Scientist: The target is a DUF4440 domain-containing protein from Pseudomonadota.

Target sequence: MKLKAQTPKILQLAALATALLTLTAFHPGAHDTERSASTNPITDRPPATTAVGTVEAFHSALVRGDTQAALALLADDVLIFESGGVERSKAEYASHHLHADAEFSMAVKRTLESRSTVGSEMFAWVTSVEKVTGTFRNSTINSRSIETMLLTKSAAGWQISHIHWSSAKTLKKFR

Starting binder: DSDEEEEEILSAFSDPSMKKLAKKMLKFAKKAKKNGMSPEEFLEVLDKLAEKDKNNPEIKRMFASAFIIFII

Folding the sequences together gives this model.
Amino acid sequence: MKLKAQTPKILQLAALATALLTLTAFHPGAHDTERSASTNPITDRPPATTAVGTVEAFHSALVRGDTQAALALLADDVLIFESGGVERSKAEYASHHLHADAEFSMAVKRTLESRSTVGSEMFAWVTSVEKVTGTFRNSTINSRSIETMLLTKSAAGWQISHIHWSSAKTLKKFR
Amino acid sequence: DSDEEEEEILSAFSDPSMKKLAKKMLKFAKKAKKNGMSPEEFLEVLDKLAEKDKNNPEIKRMFASAFIIFII
Repeated sequence: MKLKAQTPKILQLAALATALLTLTAFHPGAHDTERSASTNPITDRPPATTAVGTVEAFHSALVRGDTQAALALLADDVLIFESGGVERSKAEYASHHLHADAEFSMAVKRTLESRSTVGSEMFAWVTSVEKVTGTFRNSTINSRSIETMLLTKSAAGWQISHIHWSSAKTLKKFR
Repeated sequence: DSDEEEEEILSAFSDPSMKKLAKKMLKFAKKAKKNGMSPEEFLEVLDKLAEKDKNNPEIKRMFASAFIIFII
């Protein structure tokens, strides 16, 4: 039923305005949440697919060169920031960096140094810091990859909606 | 830069009403971050806002974009 996909924009605006007014009056910085102790996202729930599992499956697919499996985990309108560039869709990523990313991933070893996960019913934020080492076309690779992924839950399960990749290899600061 | 990323995000919305709504949502994300809202609280707010439209790709894109600005 495409009526839901075409929900009138007036209704969306009203919902957003209500949320903005509520948050402004609430002043979230002045109030410690009453649900921080009792409503924290459950990290050990019995799910069929998890957001972290989706992130790991994406990288596993790249490492084995399975670009179709990697694409299947991306939302159609995924937004990817990398090296100052932007891809605005799964199709754009596929025609641009996907194959190069797969070739690189097949040549290097990634070692997870830390991961932070925050999730809700429909959204998840997964941040990973990885050490990337190996040899690619006779060049020594020794870098730190910082990856931020935002995932959204759909009827088909979790999909990656945003990726931000950066590598710290220079003296350029990180804040 | 967050200003440059904000412009990239806003360029994805061609409908003027959606672009206006996206601007308000991005401003809300900046304010929530500045006031110390935790990521957990922000995602729960997004759940509530998306509850009626959880299968609407334009709404999910706007909320994902707001969270991008929140974490940057």

Colleague: All structures and outcomes here are model predictions, so experiments might show something different.

Scientist: Is binding lower or higher after the binder changes L21->Y and A50->E?

Colleague: Far lower, by prediction, so the starting design remains the baseline. L21, in helix 2, has no lasting target contact, while A50, in helix 3, rests against the target's F123. The mutant has no reliable pose, so its contacts are unknown. A charged glutamate may fit poorly beside that ring, but the tyrosine could also be responsible.

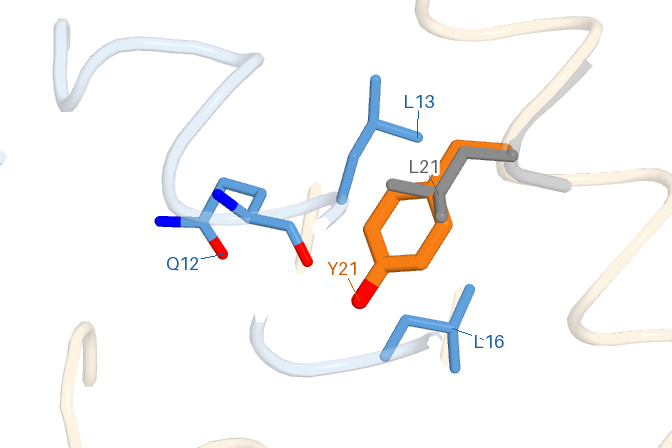
L21->Y, overlaid on the baseline pose near target Q12, L13 and L16, with the old side chain gray, the new one orange and target residues blue. Dashes in these pictures mark polar contacts in a single prediction; the discussion ignores those that don't recur across predictions.

Scientist: How does R61->Q, in helix 4, alter recognition of the target?

Colleague: Predicted recognition is essentially unchanged, and the baseline stays. R61 forms a salt bridge with the target's D77. Glutamine loses the charge pairing but still touches D77 and, in a shifted pose, hydrogen-bonds to the backbone of target S161, which may compensate.

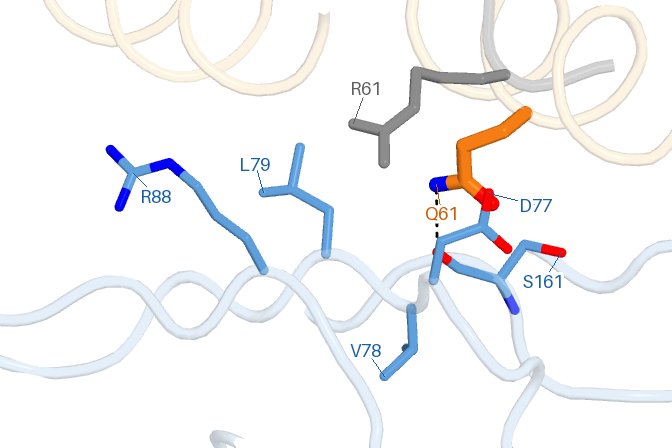
R61->Q with target D77, R88 and S161.

Scientist: Does A64->V, also in helix 4, improve complementarity?

Colleague: Yes, predicted binding improves greatly, and this becomes the baseline. Alanine touches the target's L150. With valine the pose shifts: position 64 meets target S161, and the binder's I71 gains contact with L150. The larger, branched side chain probably seats the helix more snugly against these strands.

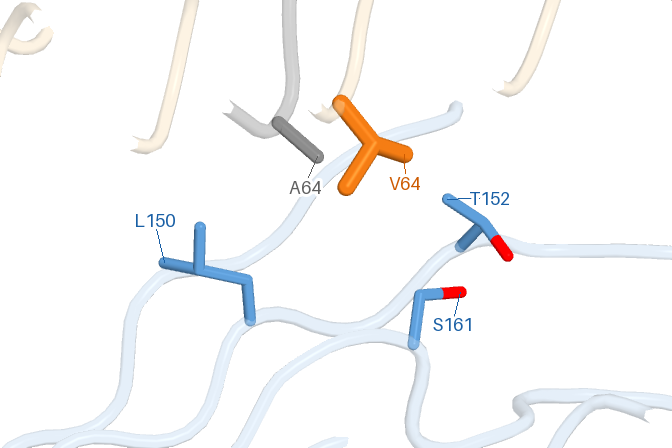
A64->V with target L150, T152 and S161.

Scientist: Is the E51->K mutant a stronger binder, a weaker one, or no different?

Colleague: No different in the model, so it is set aside. E51, in helix 3, only grazes the target's M122, whereas lysine forms a salt bridge with target E121. The binder's D47 also ends up near E121, and repulsion between those acids may offset the gain.

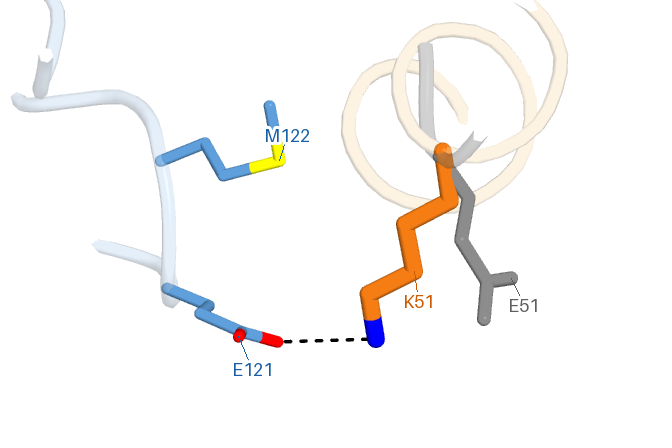
E51->K with target E121 and M122.

Scientist: Is binding lower or higher with D47->S and R61->Q together?

Colleague: It is predicted to be far lower, and neither is kept. D47, in helix 3, grips a target loop, hydrogen-bonding to S120 and the backbone of E121 and M122. In the shifted pose, serine keeps only the S120 bond, while Q61 gives up the salt bridge and hardly reaches target D77. R61->Q was tolerated earlier, which casts suspicion on serine, but that was before V64.

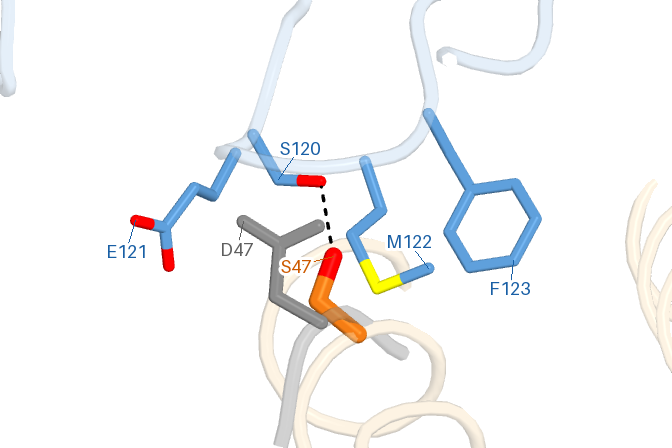
D47->S with target S120, E121 and M122.

Scientist: How does F63->Y affect recognition?

Colleague: Computed recognition is about the same, so F63 stays. Either ring at this helix 4 position lies against the target's F123, and the added hydroxyl finds no hydrogen bond to the target. The shared aromatic ring seems to do the work.

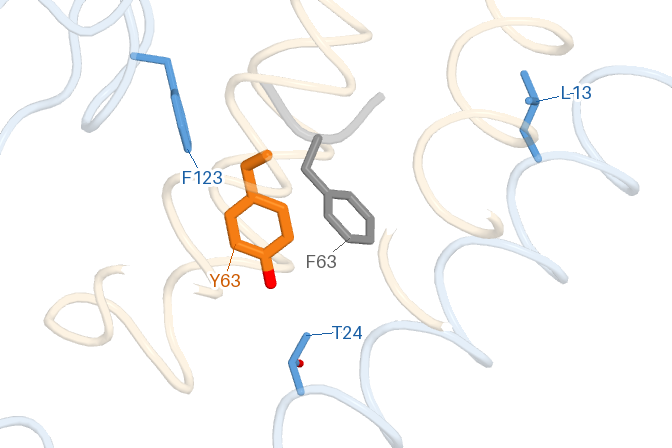
F63->Y with target L13, T24 and F123.

Scientist: Do E40->Q and D47->S improve complementarity?

Colleague: No, predicted binding worsens, and the baseline holds. The pose shifts, with Q40 in helix 3 keeping the glutamate's contact with target V118 and adding a hydrogen bond to the G119 backbone. S47 bonds to target S120 and the M122 backbone but loses the E121 backbone bond and the close packing. Serine may be too short for this loop, though its effect is not isolated.

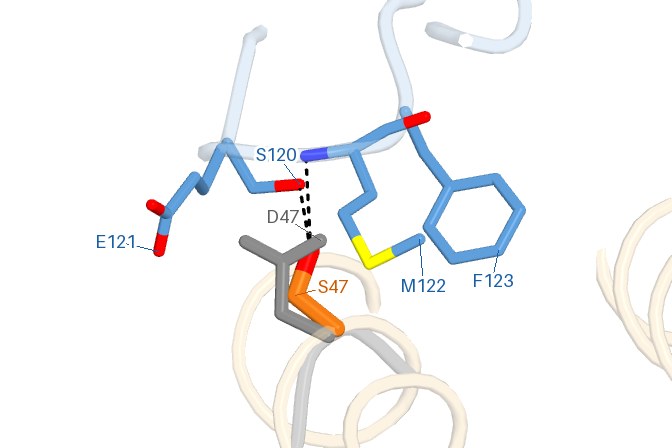
D47->S with target S120, E121 and M122, the old binder overlaid on the new pose.

Scientist: Where do S38->A and I72->F fall: stronger, weaker or no change?

Colleague: Weaker, as modelled, so both are dropped. Position 38, in the loop before helix 3, makes no stable target contact as either residue. At the binder's C-terminus, phenylalanine reaches target H164, which isoleucine does not. These contacts do not explain the decline.

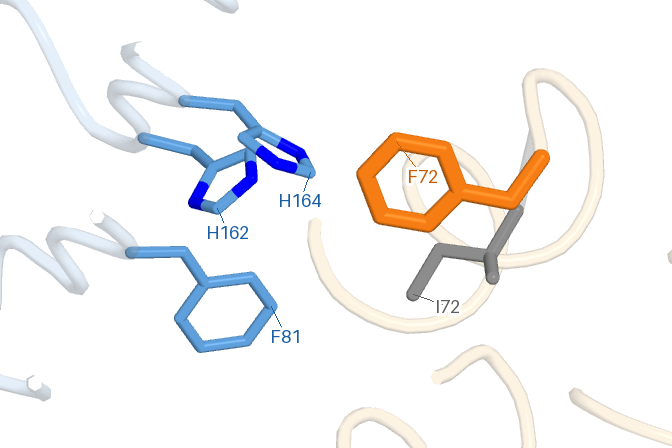
I72->F with target F81, H162 and H164.

Scientist: Does binding go down or up after D47->N and A50->S?

Colleague: The prediction goes down sharply, leaving the baseline in place. Asparagine is about the size of aspartate, yet keeps only the hydrogen bond to the target's M122 backbone, losing those to S120 and E121. S50 still touches target F123 but loses alanine's contact with M122. The loop may prefer a carboxylate, the ring a nonpolar neighbour, or both.

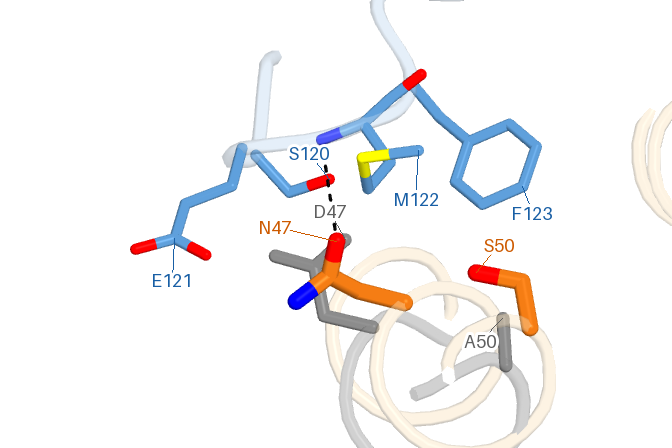
D47->N and A50->S with target S120, E121, M122 and F123.

Scientist: What do E8->I and E51->K do to recognition?

Colleague: Predicted recognition improves, and both enter the baseline. In helix 1, E8 touches the target's V86 and forms a salt bridge with R88. Isoleucine gives up the bridge but offers V86 a hydrophobic partner. K51 again pairs with target E121 and now also lies against M122. Since E51->K alone made no difference, the gain probably comes from I8, by itself or together with the lysine.

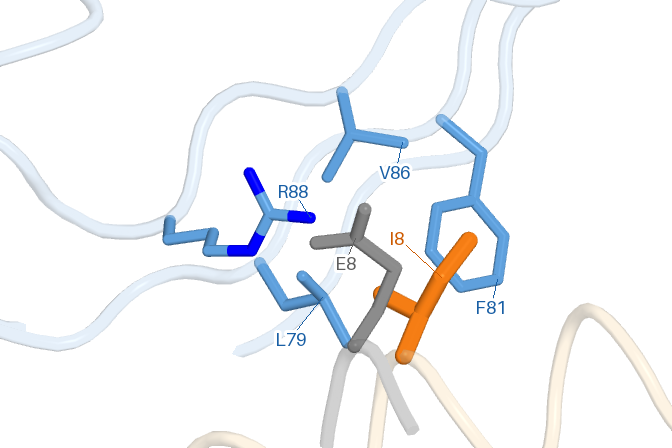
E8->I with target F81, V86 and R88.

Scientist: On this baseline, do D47->S and R61->Q improve complementarity?

Colleague: No, modelled binding is much worse, and neither is adopted. The pose shifts, and S47 retains the bond to the target's M122 backbone but loses those to S120 and E121. Q61 touches target D77 without a salt bridge. Removing the aspartate ends its like-charge encounter with E121, but that apparently does not make up for the losses.

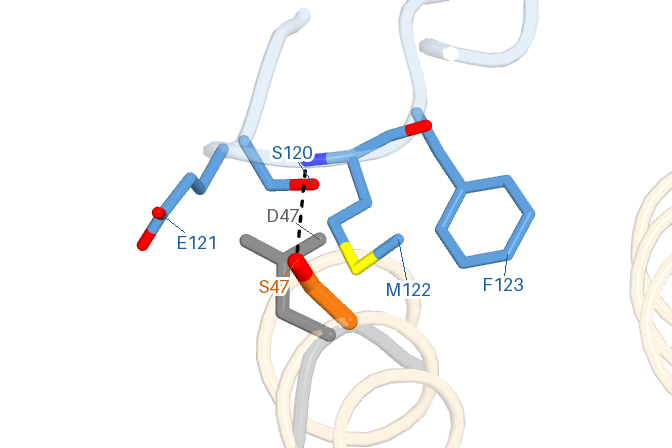
D47->S with target S120, E121 and M122.

Scientist: Do K52->A and R61->Q make a stronger binder, a weaker one, or neither?

Colleague: A far weaker one by prediction, so the baseline stands. K52, in helix 3, has no persistent target contact, while R61 pairs with target D77. The mutant's placement is too uncertain to read new contacts. The salt bridge may matter more now than in the starting design, or losing K52 may affect the binder itself.

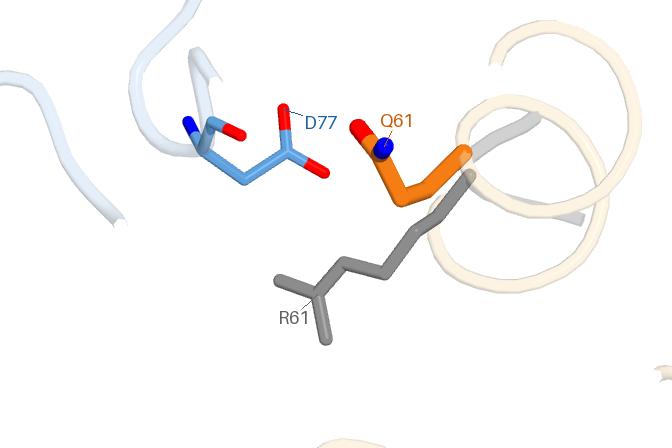
R61->Q with target D77, the mutant overlaid on the baseline pose.

Scientist: Is binding lower or higher after S38->T and V45->I?

Colleague: Neither; the prediction is essentially the same, and they are not carried forward. Threonine, like serine, forms no regular target contact from the loop. In helix 3, isoleucine reaches target A14, which valine does not, but this small hydrophobic contact seems to add little.

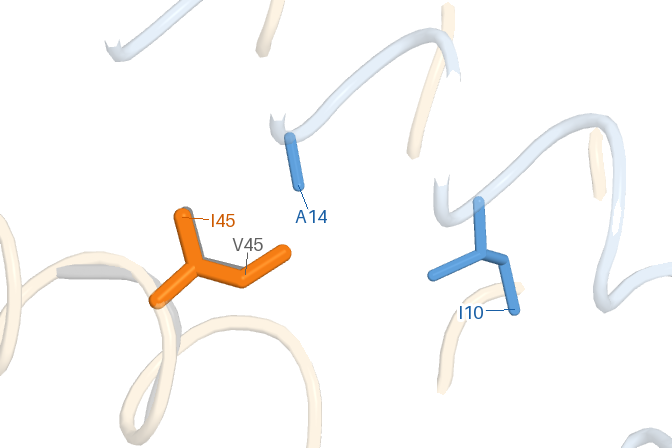
V45->I with target I10 and A14, the old binder overlaid on the new pose.

Scientist: How do M37->N and N56->K alter recognition?

Colleague: Recognition is predicted to worsen, so both are discarded. Neither original loop residue holds a contact with the target. N37 now touches the target's L21, and K56 brushes its Q6. However, the pose shifts and the binder's P39 loses target V118, so these peripheral contacts may come at the cost of a more useful one.

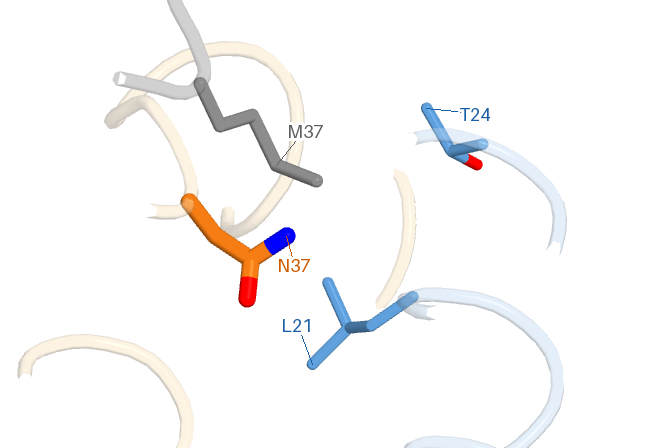
M37->N with target L21 and T24.

Scientist: Do S17->M and I68->D improve complementarity?

Colleague: No, computed binding falls steeply, and the baseline is retained. Position 17, in helix 2, has no lasting target contact either way. I68, in helix 4, nestles against target L150 and H162. Aspartate hydrogen-bonds to H162 but loses L150, which the binder's V64 picks up as the pose shifts. Placing a charge on this hydrophobic patch is the likelier cause, although methionine cannot be excluded.

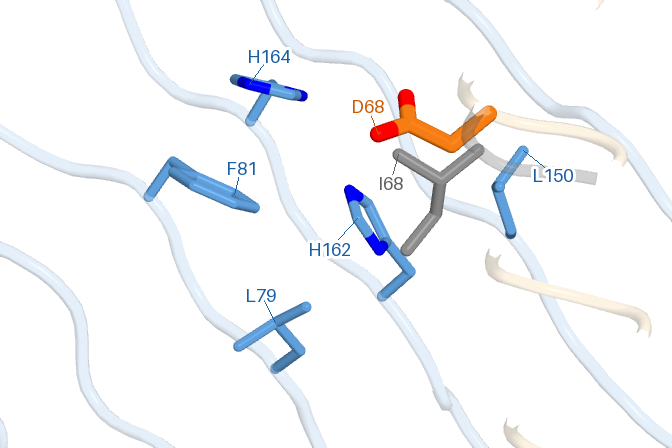
I68->D with target L150, H162 and H164.

Scientist: Which design is best overall?

Colleague: The one carrying A64->V, E8->I and E51->K. It is predicted to bind far better than the start, with a confidently modelled interface.

Its sequence is: DSDEEEEIILSAFSDPSMKKLAKKMLKFAKKAKKNGMSPEEFLEVLDKLAKKDKNNPEIKRMFVSAFIIFII

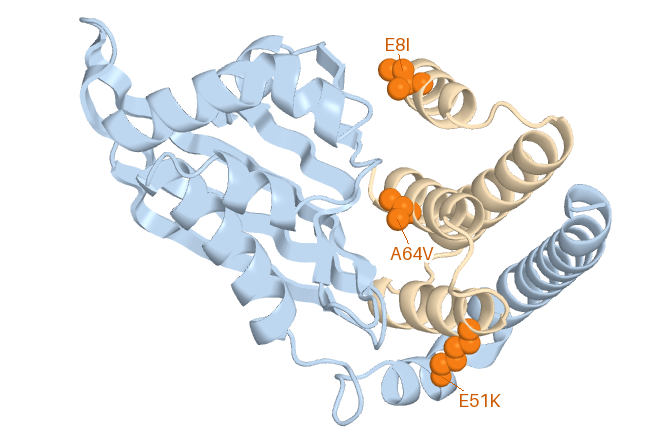
The final complex, with the target pale blue, the binder pale orange and side chains that differ from the start as orange spheres.

Scientist: So what does this target want from a binder?

Colleague: The predictions favor hydrophobic cover for its strands. The binder's L43, L46, A50 and F63 gather around target F123, with tyrosine also tolerated at 63. Binder P39 meets target V118 and W125, while F67, I68 and I71 cover target L150 and, between them, W125 and H162. Valine rather than alanine at binder position 64 is the clearest gain, and isoleucine at 8, facing target V86, is favored in the company of K51.

At the target's loops, they favor keeping the binder's D47 for its hydrogen bonds to the S120 to M122 stretch, and R61 opposite D77, although R61 is replaceable in the starting design. Every mutant lacking D47 fares worse, always with another change alongside. The predictions also argue against polar or charged residues at binder positions 50 and 68, again from paired changes, and against trading established packing for new contacts at the edge.